Editing a minibinder against UPF0102 protein SY88_06555

The target is the bacterial UPF0102 protein SY88_06555.

Target sequence: MTNKRQELGRKGEEIAASHLLKLGYRIIERNFRCRLGEIDMVAEEAGELVFVEVRTRSSHVFGLPEESVGWDKQARLRRLAQYYLISHRQSQCRCRFDVVSVTMDAQTGKKQVKVIKDAF

Starting binder sequence: MNKKERVKRMADFVLSIAFILAQVASQEGDNKLYDDAASVWHTAVEYPDDEKVLRKLAKKAGELIQFVANNYDAGEKLERIQEILRQLQKLL

Co-folded model of the target and the binder:
Amino acid sequence: MTNKRQELGRKGEEIAASHLLKLGYRIIERNFRCRLGEIDMVAEEAGELVFVEVRTRSSHVFGLPEESVGWDKQARLRRLAQYYLISHRQSQCRCRFDVVSVTMDAQTGKKQVKVIKDAF
Amino acid sequence: MNKKERVKRMADFVLSIAFILAQVASQEGDNKLYDDAASVWHTAVEYPDDEKVLRKLAKKAGELIQFVANNYDAGEKLERIQEILRQLQKLL
Repeated sequence: MTNKRQELGRKGEEIAASHLLKLGYRIIERNFRCRLGEIDMVAEEAGELVFVEVRTRSSHVFGLPEESVGWDKQARLRRLAQYYLISHRQSQCRCRFDVVSVTMDAQTGKKQVKVIKDAF
Repeated sequence: MNKKERVKRMADFVLSIAFILAQVASQEGDNKLYDDAASVWHTAVEYPDDEKVLRKLAKKAGELIQFVANNYDAGEKLERIQEILRQLQKLL
């Protein structure tokens, strides 16, 4: 992963966090890490624990369709969520996975954010 | 089913049982059961390809299921982990 892609990802996560706050999410934790990997954000919304995956792109083309999370990534995120739930004694909590798609157009400065609730 | 696929499925069954046991433990306020279930869960994640470890975890999971059956009315959760255990035992 290059420094430019790391910087893009970090900016995308900041944009996603600000957008989710405006939508009424409460962000509990950012960048949860364990041996299994990382969850971008853990939040609460509408009485549910929400595990958030942020997808960030720098593109001249808005609305790129690649907002889906592949089957292998979905499986890893579900296992990571279980790790979080067991570690915090929250195995009883209702939870869901949201995807936040962030597109940044460097030429126009335009940002597009799309939140996909209960994505998988 | 090849050995790699069988062992992966064993790990998935163990993880499923352990997570539901942790849910039962939380519901009942049983901290020891919770710690035991969490230990099974974490060990299975640490050694997901190690058939020897997974067989030991399967035995422990069975013991914890029996403990739940003897001590709590876990209803549908008990039925679910008993069914998962039967599927796991077919792989042993």

All structures here are computed, and every effect on binding is judged from those predictions rather than measured.

The first variant makes two edits to the binder, Q23→L and V45→D. Q23, in helix 1, hydrogen-bonds with target S91 and Q92, while V45, in helix 2, rests against target L36. Together the edits are predicted to leave binding about as it is, so neither is kept. L23 trades the hydrogen bonds for packing on Q92. D45 forms salt bridges with target R35 and R79, but binder E46 loses its own bridge to R35, so gains and losses may cancel.

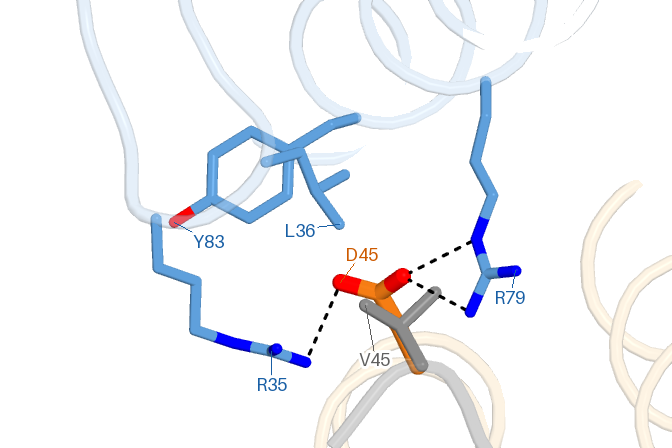
V45→D near target R35, L36, R79 and Y83, with the old side chain gray, the new one orange and target residues blue. Only one of the repeated predictions is pictured each time, with dashes for its possible hydrogen bonds; only those that persist from model to model count as bonds in the text.

Q23→T shortens the same glutamine beside target S91 and Q92. Versus the starting design, it is predicted to bind equally well and is set aside. Threonine still hydrogen-bonds to S91 and packs on Q92, so the longer side chain seems unnecessary.

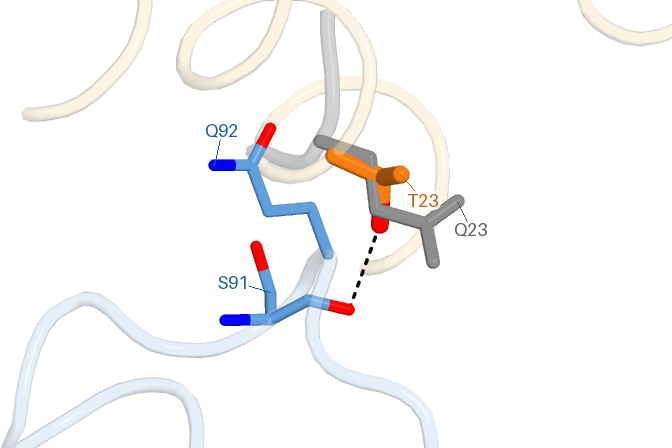
Q23→T with target S91 and Q92.

N70→D changes a helix 3 residue that has no steady contact with the target. The modelled variant performs on par with the starting design, which stays. D70 also makes no lasting contact, although binder N31 gains a hydrogen bond to target R89.

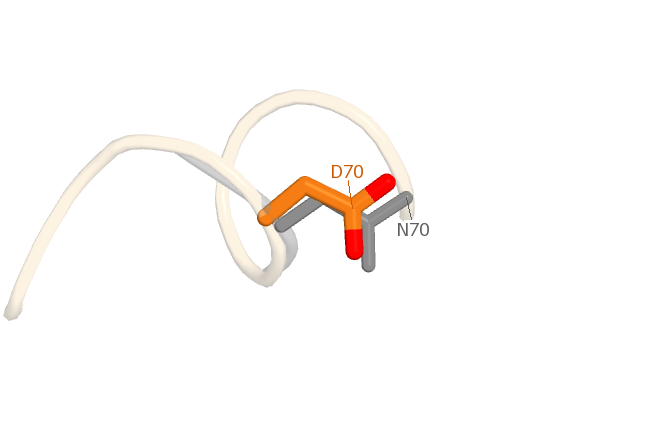
N70→D, with no target residue close enough to draw.

H42→I replaces a helix 2 histidine that packs on target Y83. The variant is expected to keep about the same affinity and is not adopted. Isoleucine makes no steady contact, which suggests the histidine contributes little.

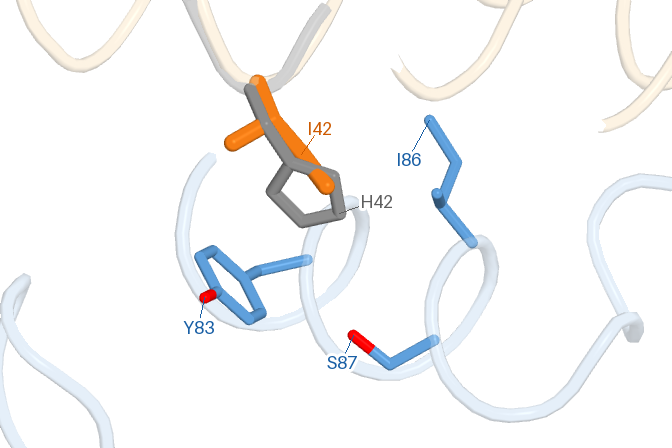
H42→I with target Y83, I86 and S87.

D35→Y comes with K77→A. Binder D35 forms a salt bridge with target R89, and K77, in helix 4, only grazes target Q92. Swapping in both leaves a weaker predicted binder, and they are dropped. Y35 hydrogen-bonds to R89 and packs against it, while A77 makes no steady contact. Losing the charge pair could be the cost, but the edits cannot be separated.

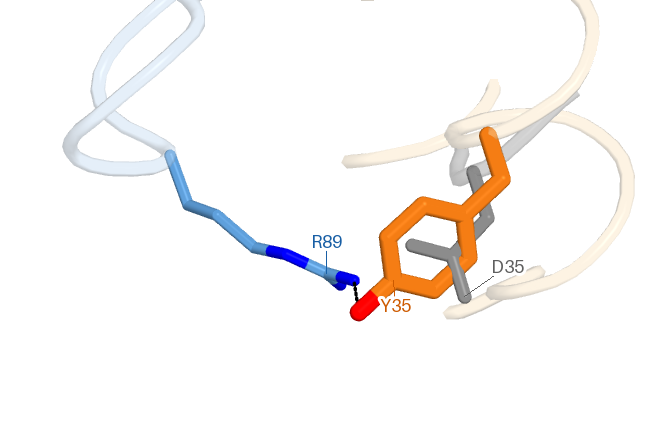
D35→Y with target R89.

D12→N and E46→D alter two binder acids, which form salt bridges with target R79 and R35 respectively. Relative to the starting design, the pair probably binds the same in the prediction and is not kept. N12 hydrogen-bonds to R79 and D46 still bridges to R35. Both arginines retain a polar partner, which may be enough.

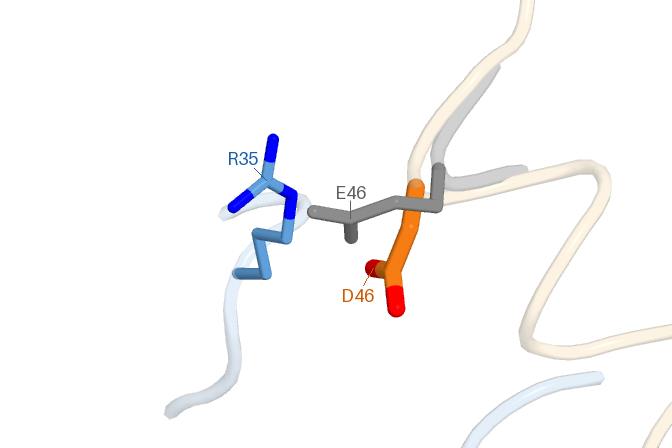
E46→D with target R35.

H42→F is paired with Q87→K. Binder H42 lies against target Y83, and binder Q87, in helix 4, has no steady target contact. The predicted effect is stronger binding, and this becomes the best design so far, carrying both edits forward. F42 packs on target I86 as well as Y83, while K87 stays out of contact. A nonpolar ring covering these hydrophobic side chains is the likelier explanation, though neither edit is tested alone.

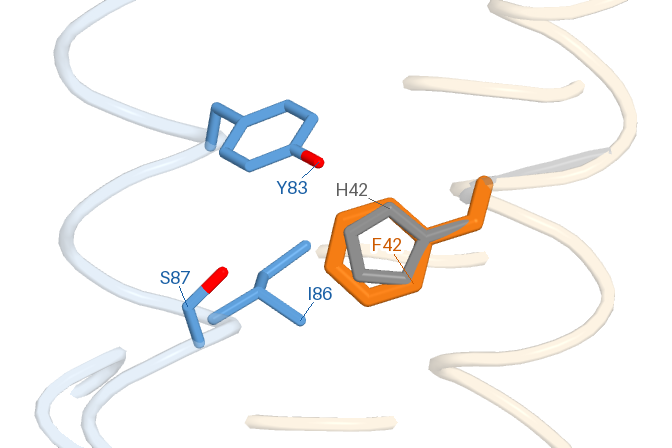
H42→F with target Y83, I86 and S87.

Q27→E and V45→E add two acids to the binder. Q27 packs on target Q92 and makes a backbone hydrogen bond with it, and V45 touches target L36. Versus the best design so far, predicted binding is about equal, so both are left behind. E27 hardly reaches Q92. E45 keeps the L36 contact and bridges to target R35 as binder E46 loses that bridge. As with D45, the arginine seems simply to change partners.

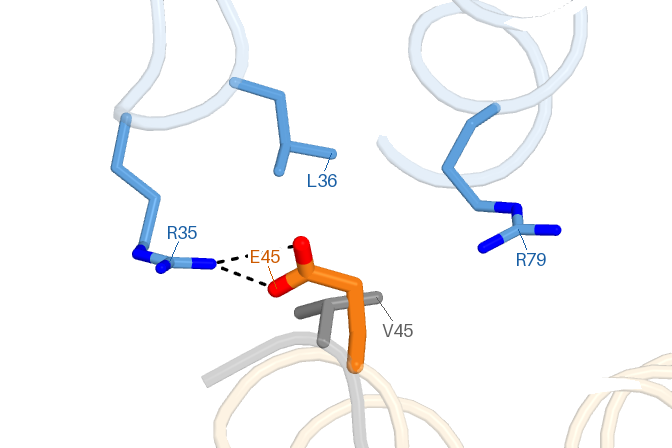
V45→E with target R35, L36 and R79.

F42→E puts a charge in place of the binder ring that covers target Y83 and I86. The modelled variant performs worse than the best design so far, so F42 stays. Glutamate only brushes target R35 and I86. It probably gives up the nonpolar packing without gaining a salt bridge in return.

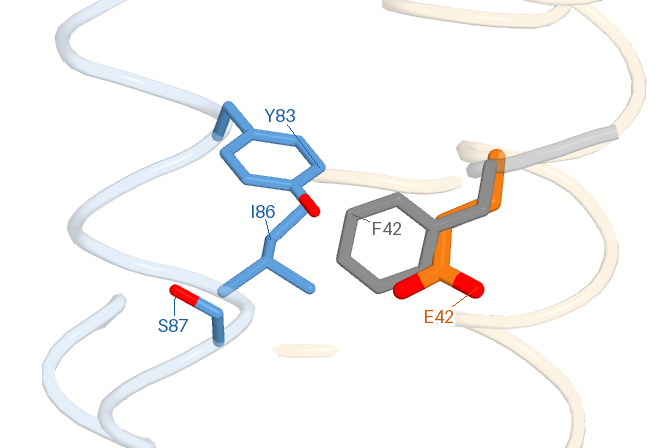
F42→E with target Y83, I86 and S87.

L15→D and A22→H both fall in helix 1, where L15 packs on target R79 and A22 just reaches target S91. The variant is expected to lose affinity and is discarded. D15 bridges to R79, and H22 packs on target I86 and S91 and hydrogen-bonds to the serine. However, binder F19 loses its packing on target L85 and S91, and Q23 loses its bond to the S91 backbone. The bulky histidine may crowd its neighbours, though either edit could be responsible.

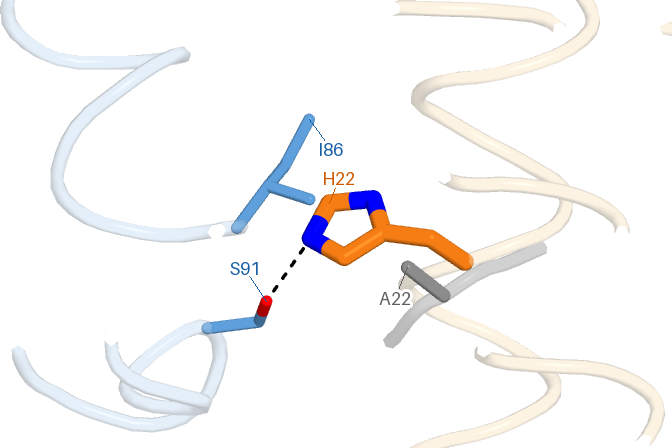
A22→H with target I86 and S91.

L15→V trims the binder leucine that lies on target R79. It leaves an equally good predicted binder and is not taken up. Valine still packs on R79, so a smaller nonpolar group appears sufficient.

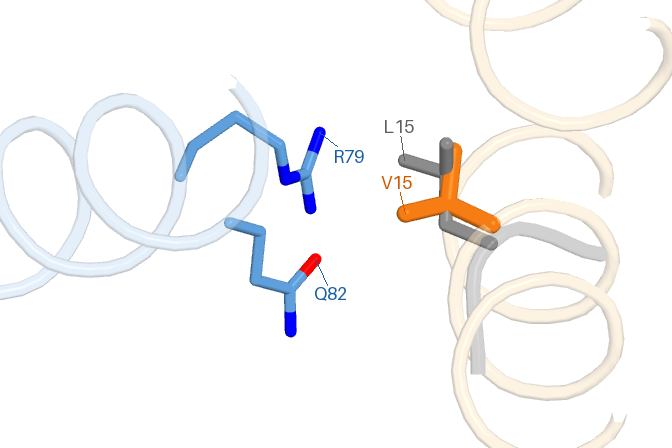
L15→V with target R79 and Q82.

D35→E lengthens the binder acid paired with target R89. Relative to the best design so far, computed binding is about the same, and D35 stays. E35 makes only glancing contact with R89. The salt bridge therefore looks dispensable, which makes its loss a doubtful explanation for the earlier result with D35→Y and K77→A.

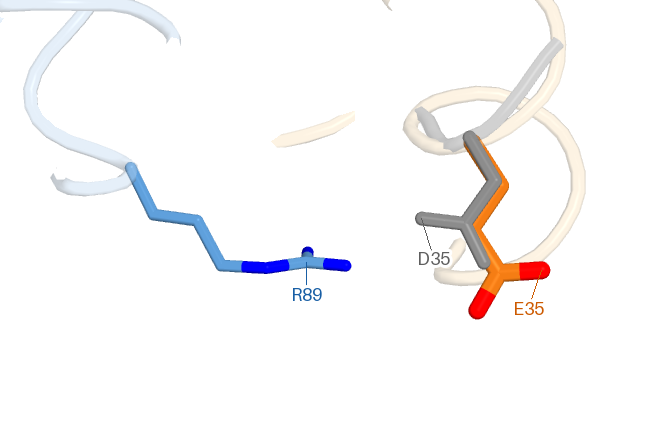
D35→E with target R89.

Y34→H and E46→Q both sit in helix 2. Y34 hydrogen-bonds to the backbone of target I86 and packs on target R89, while E46 bridges to target R35. The edits leave predicted binding much as it is and are not kept. H34 packs on R89 and hydrogen-bonds to it, perhaps making up for the lost backbone bond. Q46 has no steady contact, so this exposed salt bridge may also be worth little.

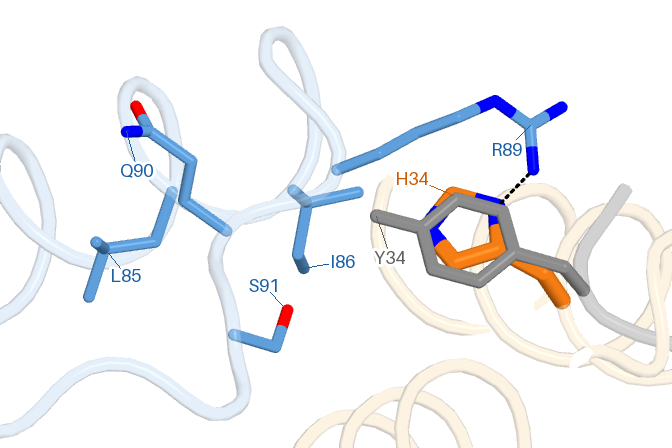
Y34→H with target L85, I86, R89, Q90 and S91.

Q23→I comes with F42→Q. Binder Q23 packs on target S91 and hydrogen-bonds to its backbone, and F42 covers target Y83 and I86. Versus the best design so far, the pair is predicted to bind worse and is dropped. I23 packs on target S91 and Q92, while Q42 only skims target I86 and S87. Position 23 has tolerated other edits and F42→E was costly alone, so the missing ring is the likelier cause.

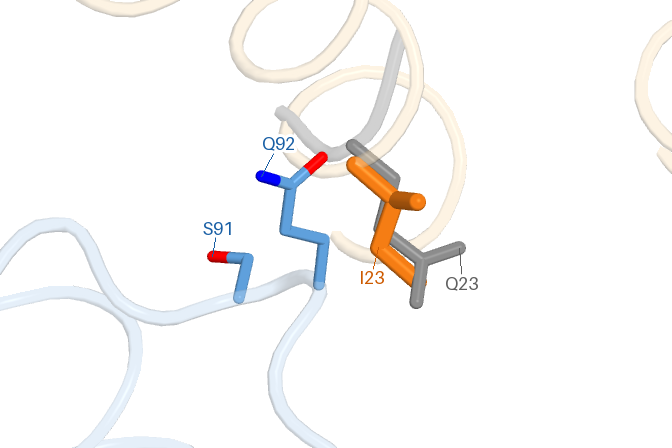
Q23→I with target S91 and Q92.

V45→I enlarges the binder valine resting on target L36. The modelled variant performs on par with the best design so far, and V45 stays. Isoleucine also reaches target R35 and R79, but binder W41 loses its hydrogen bond to target Q82. Touching more residues does not necessarily improve the fit.

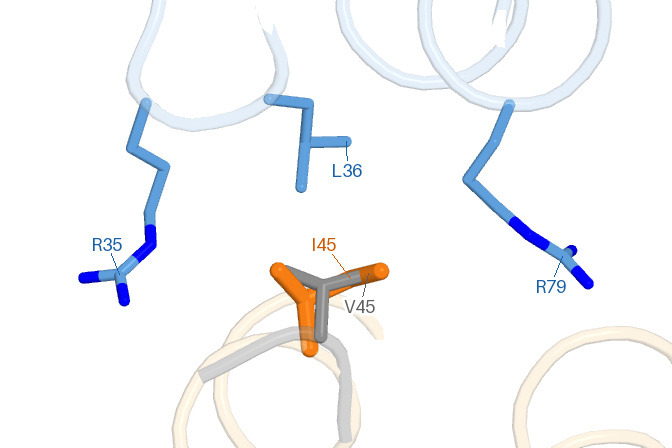
V45→I with target R35, L36 and R79.

W41→F changes a helix 2 tryptophan that packs on target R79, Q82, Y83 and I86 and hydrogen-bonds to Q82. The variant is expected to gain affinity and becomes the best design so far, adding F41 to F42 and K87. Phenylalanine gives up the R79 contact and the hydrogen bond but keeps the other packing. Binder D12 and S16 gain hydrogen bonds with R79, and F42 extends to target S87. The smaller ring may leave the arginine room to settle against helix 1.

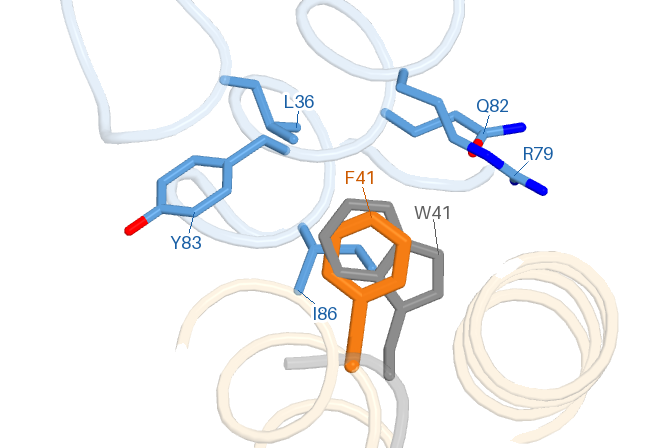
W41→F with target L36, R79, Q82, Y83 and I86.

F41→W and F42→H restore the starting residues where the binder's phenylalanines together cover target Q82, Y83, I86 and S87. Swapping them in leaves a far weaker predicted binder, so both phenylalanines stay. W41 leans on target R79 again, the new bonds from D12 and S16 disappear, and binder Y34 stops packing on I86. H42 touches Y83 and I86 but not S87. Since binder K87 is still present, the large drop points to the two rings as the main source of the gains.

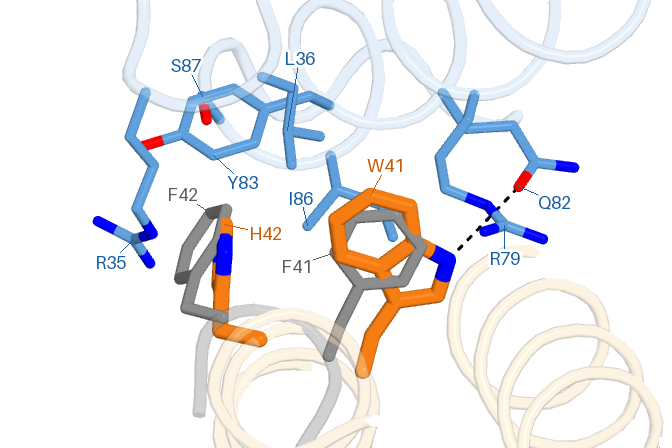
F41→W and F42→H with target R35, L36, R79, Q82, Y83, I86 and S87.

S16→D is paired with I81→M. Binder S16 hydrogen-bonds to target R79, and I81, in helix 4, has no steady target contact. Relative to the best design so far, the pair probably binds the same in the model and is not adopted. D16 bridges to R79, and M81 stays out of contact. With D12 already beside that arginine, another acid may add little.

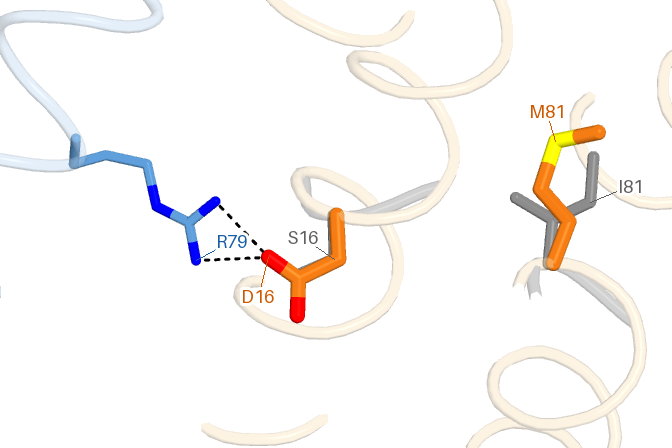
S16→D and I81→M with target R79.

D35→E is tried again, now alongside F41, replacing the binder aspartate that bridges to target R89. Predicted binding is left about as it is, and D35 remains. E35 again scarcely meets R89, while binder N31 gains a hydrogen bond to it that may compensate.

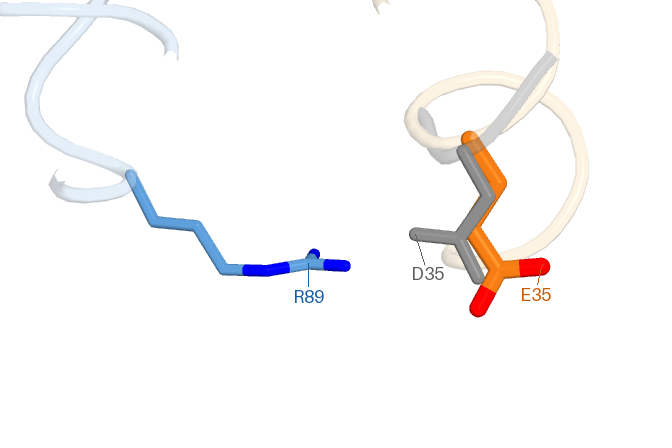
D35→E with target R89.

The best design overall carries W41→F, H42→F and Q87→K. It is predicted to bind far better than the starting design, with a confidently modelled interface.

Final binder sequence: MNKKERVKRMADFVLSIAFILAQVASQEGDNKLYDDAASVFFTAVEYPDDEKVLRKLAKKAGELIQFVANNYDAGEKLERIQEILRKLQKLL

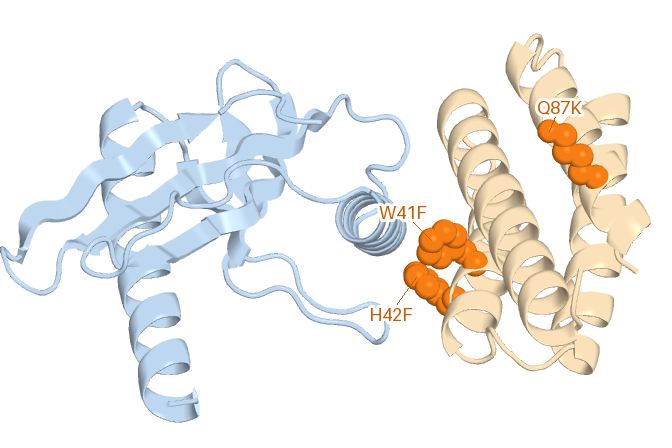
The final complex, with the target pale blue, the binder pale orange and the side chains that differ from the start as orange spheres.

The predictions favor nonpolar rings on the target helix that carries Q82, Y83, L85 and I86. Phenylalanine does better than tryptophan at binder position 41, and it is the favored choice at 42, where charged or polar replacements are best avoided. Binder F19 packs on the same helix and looks worth preserving, though it was never edited. Beside it, keeping position 22 small is prudent, although histidine there was only tried together with L15→D.

Around this core, the predictions favor polar partners for target R79 at binder positions 12 and 16, with leucine or valine at 15. Position 34 accepts tyrosine or histidine against target R89. Positions 23, 27, 45 and 46 tolerate varied side chains, and 35 takes either acid, though tyrosine there combined with K77→A is disfavored. No variant that adds a salt bridge to the target's arginines improves predicted binding, so the fit of the nonpolar core deserves attention before extra charges.